# A minibinder along the strands of a DUF4097 protein

The starting design is a 90-residue minibinder that lays its sixth and seventh strands against a DUF4097 domain-containing protein from Actinomycetes. None of these binders has been made or assayed, and all structures and binding effects are computed.

Target sequence: MPSYETKGPITATIHVEVGVARISATDRTDTVVEIHPRTAGDKDDIRAAEETKVEFTDGTLAIRTPKARGLFSARGSVTVDVALPQGSRLLGTLEMGDISCKGTLGECEVRTSAGDIRLDQAGAARLKTQHGDVQLDTAAGDVDVTTGSGEVRIRTVGGDADIKNSNGNTWLDDVAGDLRLKVANGNITVGRAQGSVTSKSSNGNVRIEEVARGTVELQTKAGNLEVGIRQGTAAWLDINSQSGTVYSTLGSAEGPAEGAETVKVHARTSLGDITIQRAHGA

Starting binder: SDEVKVAIDLNDPDKLNATVEFIGNNNLEVTVTADGDERTLTVKLPDGTELIFILRKNGPRLRSNRPIAQPVTIEVKIEDGIAFVTVRVD

Co-folded model of the target and the binder:
């Protein structure tokens, strides 16, 4: 198995046709690559593993599995295991398969056509899948996620977040910057949105447990909209439901109006209720 | 607490039919105006904030003229062409 001396963060470029990529980013000064057939006795998997190219040049690790041979041949499936220094950049492209990253990466750009994307900690992250789930624990910077079908789960975003999900539910726990969501079908749940929010959906409920400042623009055609206003924050409301109930219960803002934070809430649904209330918590 | 309940019949655009019920000995001010098939209900809160309800058969719209800073509970719905609005300041 190839091993390279790497005193600091590298760039890892990984192309997998069919298989699984597992990345471990730890406090280390070397990089180790293991390529195995997914199934030990499978001749196609063995061949794909043997034909996988691994190169390390000028701080860049490049891994490329072989492309499919012929239109109808079963492609071999491989397991690609990489251990590399924390803070390394990741550029991953998979056609059919999952990628899982443990530890702390720098900037990440990952695409798969069919498969799940799972990251622990990253700098900025750009994640795309046609069919599969996206899970990210923490990004220090901006996050850009696009899914066709699948669930999106992100715990913490230190920068701005831009999420597009055609079919499936979306969860974010805490976004420090601005949040932009486009979801055609599925529910949206956000814990804390510390900046402005724009959310546009067609079918599904949108719930934001706490907004803090800026402008919150929520729109769906069919579904309920729920927004919690941070304690002590005054709110401008511009709320419209074409066939449902509008309900708002707000507590007092703290302090004089000139010193209090304000938030503007624009919410619109055609079929569903709109609820604006005080956020629970700190 | 100060509470007002308002019912506005939207079915006859030529008539302004509204029922206003004040609950408690309160300082809420209520104004209803008409423009075509649209009714505008304004509820002025004790701190001068105005809650502005734009009421049409195709659903209610609620706006405020400034940030809402005092405790208030609001419910708006339209059933059978009648808008029901409840505003309560705690």
């Amino acid at each position: 198995m190839p091993s390279y001396e790497t005193k600091g963060p590298i760039t890892a470029t990984i192309h997998v046709e069919v298989g699984v990529a597992r990345i471990s980013a730890t406090d280390r000064t070397d990089t180790v690559v293991e390529i195995h057939p997914r199934t030990a006795g499978d001749k196609d998997d063995i061949r794909a593993a043997e034909e996988t190219k691994v190169e390390f040049t000028d701080g860049t690790l490049a891994i490329r599995t072989p492309k499919a041979r012929g239109l109808f041949s079963a492609r071999g499936s491989v397991t690609v295991d990489v251990a590399l220094p924390q803070g390394s950049r990741l550029l991953g492209t998979l056609e059919m398969g999952d990628i899982s990253c443990k530890g702390t990466l720098g900037e990440c750009e990952v695409r798969t056509s069919a498969g799940d994307i799972r990251l622990d900690q990253a700098g900025a992250a750009r994640l795309k899948t046609q069919h599969g789930d996206v899970q990210l624990d923490t990004a220090a910077g901006d996050v850009d996620v696009t899914t066709g079908s699948g669930e999106v789960r992100i715990r913490t975003v230190g920068g701005d977040a831009d999420i597009k999900n055609s079919n499936g539910n979306t969860w974010l726990d805490d976004v420090a910057g601005d949040l932009r969501l486009k979801v055609a079908n599925g529910n949206i749940t956000v814990g804390r949105a510390q900046g402005s929010v724009t959310s546009k959906s067609s079918n599904g409920n949108v719930r934001i447990e706490e907004v803090a400042r800026g402008t919150v623009e929520l729109q769906t055609k069919a579904g309920n909209l729920e927004v919690g206003i941070r304690q002590g924050t005054a709110a401008w409301l511009d709320i419209n439901s074409q066939s449902g109930t509008v309900y708002s219960t707000l507590g007092s803002a703290e302090g004089p109006a000139e010193g209090a934070e304000t938030v503007k809430v624009h919410a619109r649904t055609s079929l569903g209720d709109i609820t604006i209330q005080r956020a629970h918590g700190a | 607490s100060d509470e007002v309940k308002v019912a506005i019949d939207l079915n006859d655009p030529d008539k302004l039919n509204a029922t206003v019920e004040f609950i408690g000995n309160n300082n809420l001010e209520v104004t209803v105006t008409a423009d075509g098939d649209e009714r505008t209900l304004t509820v002025k809160l004790p701190d001068g904030t105005e809650l502005i309800f734009i009421l049409r058969k195709n659903g209610p719209r609620l706006r405020s003229n400034r940030p809402i800073a005092q405790p208030v509970t609001i419910e708006v719905k339209i059933e059978d062409g009648i808008a029901f609005v409840t505003v309560r300041v705690d």

Binder strand 6, from P60 to S64, forms backbone hydrogen bonds with the target between L237 and S241. Strand 7, from V72 to V76, does the same between target V246 and L250. The connecting loop rests P67 against target W236 and I68 against target L237 and L250. Throughout, residues numbered above 230 are the target's, and the others are the binder's. Each round makes substitutions in the template, meaning the best design so far.

## Strand 6

In round 1, the binder carrying S64T forms a predicted interaction with the target that roughly matches the template's. Threonine keeps serine's hydrogen bonds to the backbone of L237, while nearby R66 loses contact with W236. The template stays as it is.

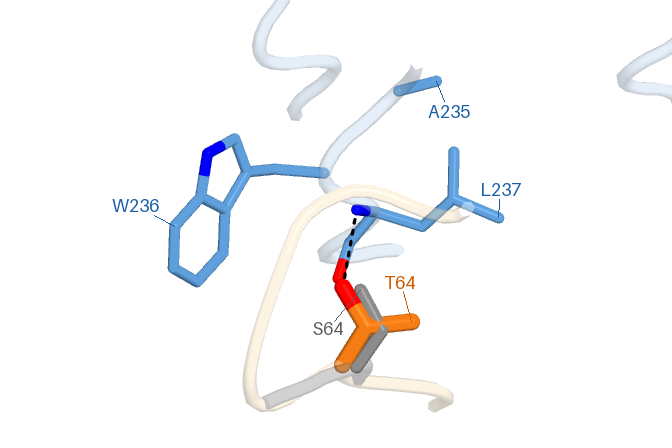
S64T beside target A235, W236 and L237, with the old side chain gray, the new one orange and target residues blue. Here and below, any dashes link polar atoms that lie close in one sampled model; the text counts only contacts that most of the models share.

In round 2, P60K appears to improve predicted binding greatly. Proline offers only backbone hydrogen bonds, to N240 and S241. Lysine gives up the first and keeps the second, lies against S241 and V246, and adds hydrogen bonds to S241 and the backbone of Q242 and G244. Its long chain and terminal amine probably suit this target loop, whose carbonyls can accept hydrogen bonds that proline cannot donate. Elsewhere, E75 gains contact with Y247 and V76 with V246, and R61 is no longer near the like charge of R268. K60 enters the template.

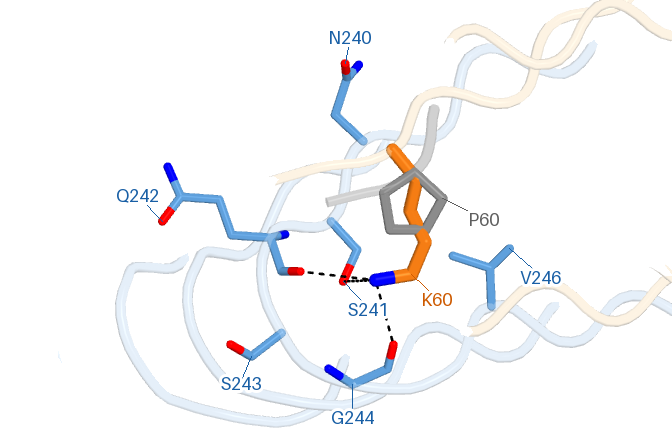
P60K with target N240 through G244 and V246.

## The connecting loop and its flanks

Round 3 brings I68L, and predicted affinity worsens. Leucine keeps the backbone bond to A235 and still touches L237 and L250, and A69 even gains contact with P256. The contacts do not explain the loss, though isoleucine's branching may fit the space better. I68 stays.

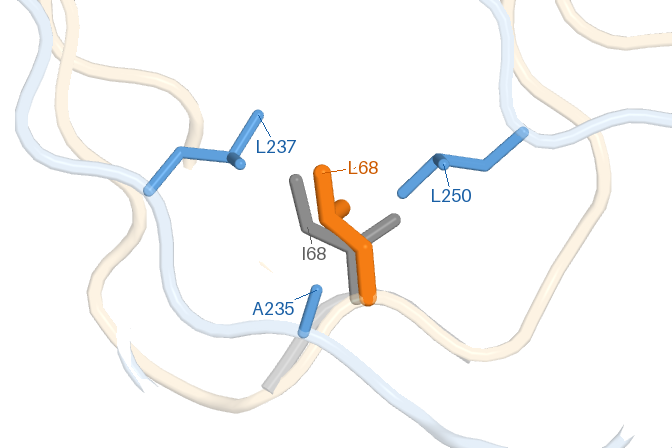
I68L among target A235, L237 and L250.

Carrying R66H and I74R in round 4, the binder forms a modelled interaction far weaker than the template's. Position 66 only grazes the target with either residue. At 74, arginine preserves the backbone bond to S248 but loses isoleucine's close fit against it. On strand 6, L62 gains contact with V246, but R63 leaves D238 and S64 loses its hydrogen bonds to L237. A long, charged side chain at 74 may unsettle the strand pairing, although neither substitution is tested alone. Both are discarded.

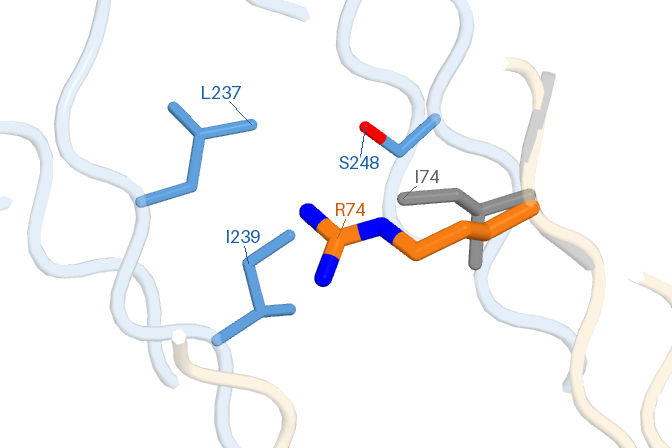
I74R near target L237, I239 and S248.

In round 5, I68Q appears to impair computed binding severely. Glutamine holds the bond to A235 and the contact with L250 but loses L237, and K60 slips away from V246. A polar amide is probably a poor partner for the target's leucines, and the template keeps isoleucine.

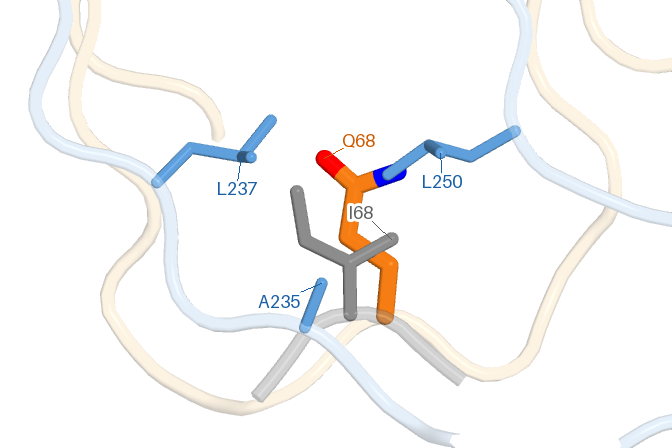
I68Q with target A235, L237 and L250.

Round 6 pairs R61K with P67V, and predicted affinity falls sharply. Lysine retains arginine's salt bridge to D238 and its contact with N240. Valine touches A234, W236 and T262 as proline does, and adds A235, while E75 loses Y247. These small shifts hardly account for so large a drop. Proline's rigidity or arginine's broad charged group may matter, but the pair cannot be separated, and neither is kept.

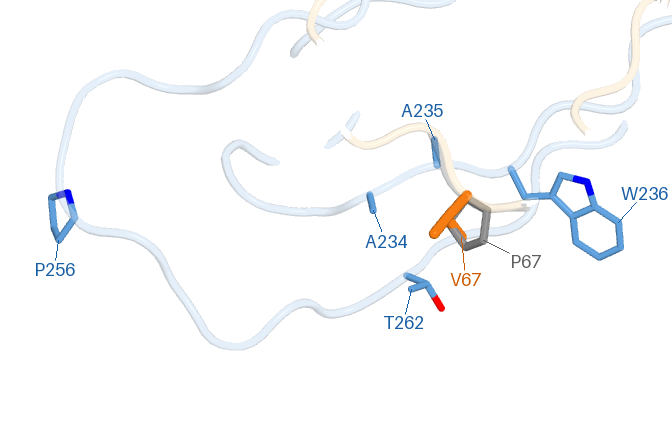
P67V against target A234, A235, W236, P256 and T262.

With R61L and V72M in round 7, the binder is expected to hold the target far more weakly than the template does. Leucine cannot form the salt bridge to D238 and merely brushes D238, I239 and N240. Methionine keeps valine's backbone bond to L250. The missing charge pair is a plausible cause, though methionine may contribute. The template is unchanged.

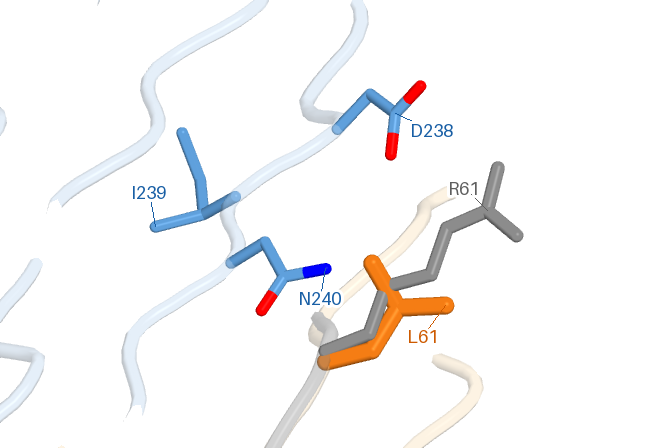
R61L beside target D238, I239 and N240.

## An outlying loop and strand 7

In round 8, D14N appears to have essentially no effect on predicted binding. Neither aspartate nor asparagine makes lasting contact with the target from this loop, which is probably why removing the charge matters little. D14 remains.

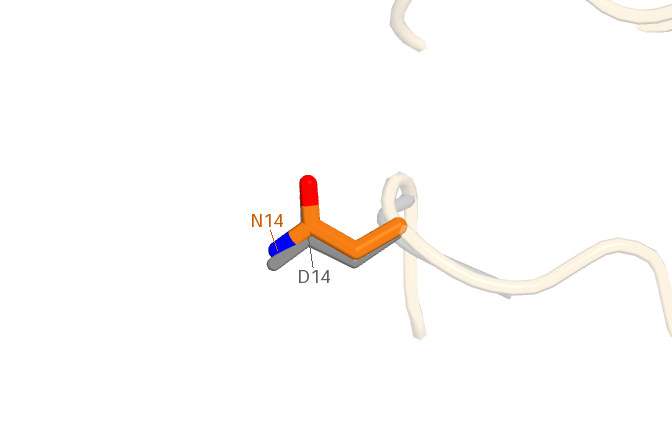
D14N, with no target residue close enough to draw.

Round 9 introduces N65S and E75L, and predicted affinity improves. Position 65 only skims W236 before and after. Leucine at 75 lies against T245 and Y247, as glutamate does. A nonpolar side chain may suit the threonine methyl and tyrosine ring better than a carboxylate, which is costly to withdraw from water. The partners are unchanged, however, and neither substitution can be credited alone. Both join the template.

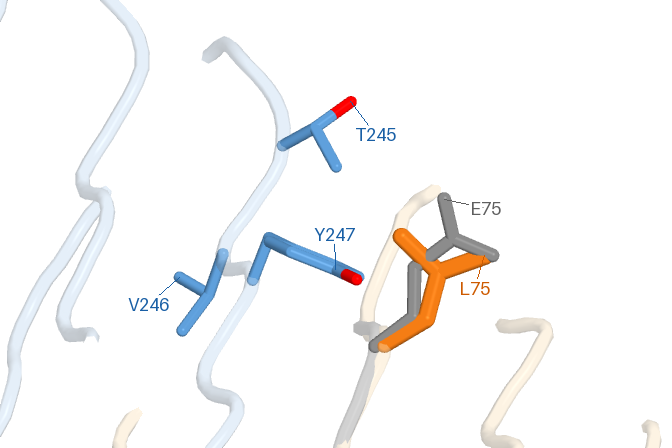
E75L with target T245, V246 and Y247.

Carrying L75Y in round 10, the binder forms a computed interaction about equal to the template's. Tyrosine covers the same T245 and Y247, suggesting that this surface accepts a larger uncharged side chain without rewarding it. Leucine stays.

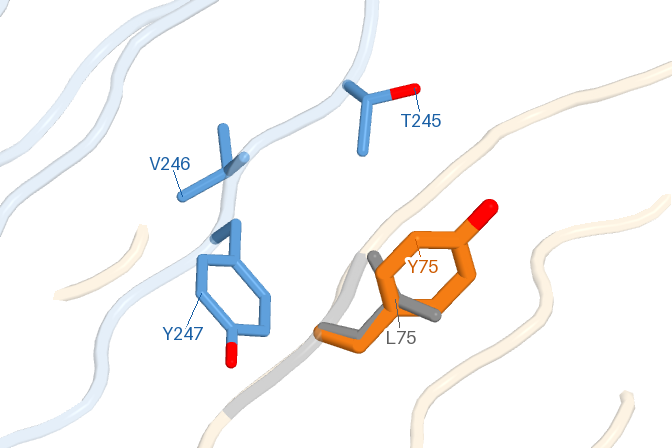
L75Y beside target T245, V246 and Y247.

## Across both strands and the loop

In round 11, L62W and V72F together appear to impair predicted binding greatly. Both positions keep their backbone bonds and gain contacts. Tryptophan presses against L237, I239 and S248 and hydrogen-bonds to S248, while phenylalanine meets S248 and L250 and adds a backbone bond to T249. Meanwhile I68 loses L237 and L250, and A69 loses its bond to A253. The bulky rings seem to crowd the binder's loop off its seat, and both are dropped.

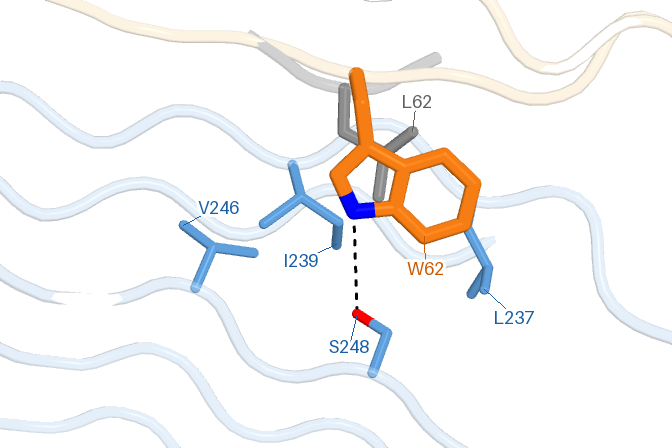
L62W among target L237, I239, V246 and S248.

Round 12 brings S64W, and predicted affinity is much worse. Serine hydrogen-bonds to the backbone of L237, whereas the tryptophan variant cannot be placed reliably on the target, so its contacts are unknown. The ring may be too large for a spot where the backbones run so close. It is not adopted.

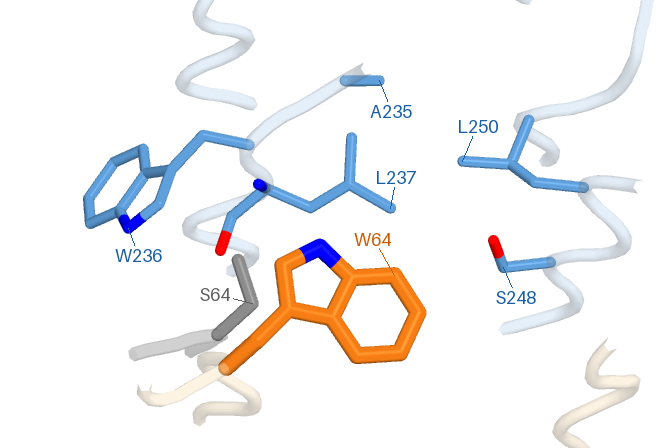
S64W with target A235, W236, L237, S248 and L250.

With K60R and K77Y in round 13, the modelled interaction is about as strong as the template's. Arginine preserves the hydrogen bonds to the backbone of S241, Q242 and G244, and trades contact with V246 for S243. Tyrosine settles on T245, which lysine at 77 scarcely reaches. G59 gains a backbone bond to Q242, while L75 loses T245. Arginine seems able to fill lysine's role, at least in this pairing, but the template does not change.

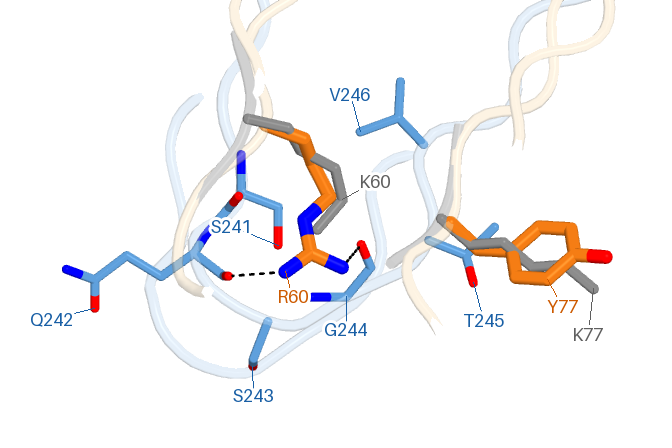
K60R and K77Y along target S241 through V246.

In round 14, K60S and S64N appear to weaken computed binding greatly. Serine at 60 retains only the backbone bond to S241 and no longer reaches Q242, G244 or V246. Asparagine at 64 touches W236 and hydrogen-bonds to the backbone of A235 and L237, but the direct backbone pairing with L237 disappears. Either loss could be responsible, and both substitutions are set aside.

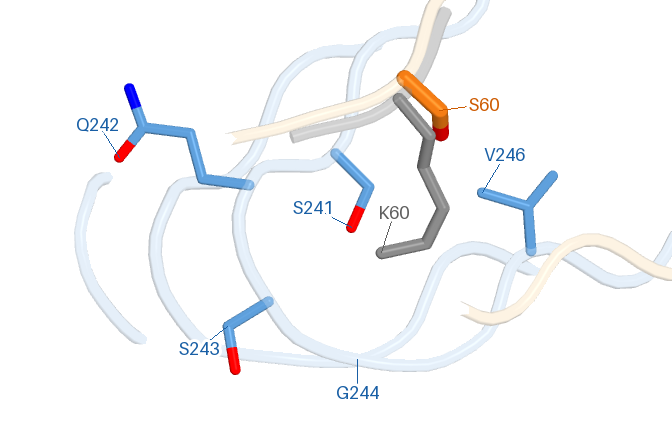
K60S with target S241 through G244 and V246.

Round 15 combines S64T with A69T, and predicted affinity improves. Each threonine keeps its predecessor's hydrogen bonds and adds close contact with the same partner, T64 with L237 and T69 with A253. K60 also gains a hydrogen bond to the backbone of S241, and R66 rests on W236. Small branched side chains may fill gaps here without disturbing the backbone. S64T alone makes little difference in the starting design, so the gain may depend on A69T, on the pair, or on the altered template. Both are carried forward.

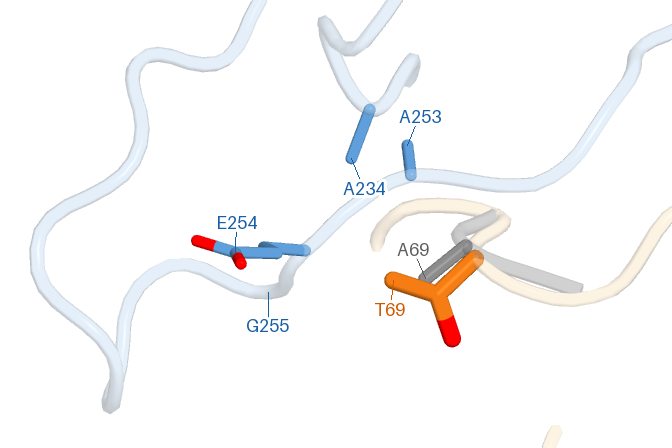
A69T near target A234, A253, E254 and G255.

Carrying R61E and I68W in round 16, the binder forms a predicted interaction far weaker than the template's. Glutamate hydrogen-bonds to N240 but puts a negative charge beside D238, which now forms a salt bridge with R63 instead. Tryptophan keeps isoleucine's partners and spreads onto S248 and T249. Around it, P67 loses A234, and T69 gains P256 but loses its backbone bond to A253. Charge repulsion and a displaced loop may both contribute, and neither substitution is kept.

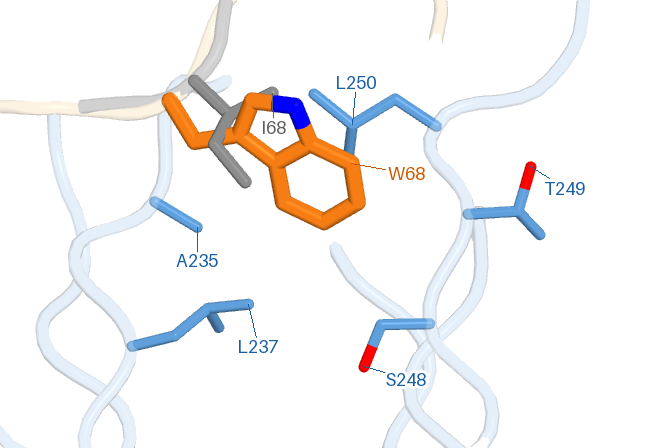
I68W among target A235, L237, S248, T249 and L250.

## The whole interface

The best design is the template from round 15, which carries P60K, S64T, N65S, A69T and E75L. It is predicted to bind far better than the starting design, and its interface is modelled with confidence.

Final binder: SDEVKVAIDLNDPDKLNATVEFIGNNNLEVTVTADGDERTLTVKLPDGTELIFILRKNGKRLRTSRPITQPVTILVKIEDGIAFVTVRVD

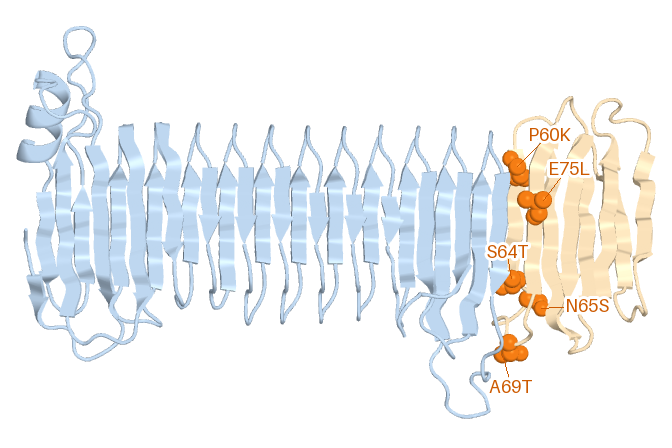
The final complex, with the target pale blue, the binder pale orange and the side chains that differ from the start as orange spheres.

The predictions favor a binder that preserves backbone pairing through positions 60, 62 and 64 on one strand, 72, 74 and 76 on the other, and 68 and 69 between them. Position 60 is best served by a long, positive hydrogen-bond donor, lysine or probably arginine, that reaches the backbone of target Q242 and G244. Arginine is favored at 61, opposite target D238, and proline at 67 is worth retaining, although both are changed only alongside other positions. At 68, isoleucine suits target L237 and L250 better than leucine and far better than glutamine. Leucine or tyrosine fits at 75, over target T245 and Y247, and threonines at 64 and 69 are favored as a pair.

The predictions disfavor tryptophan at 64, along with combinations that remove the positive charge at 61, put serine at 60, bring arginine to 74, or place large rings at 62, 68 or 72. On this target, added side-chain contact seems to help only when the backbone pairing survives.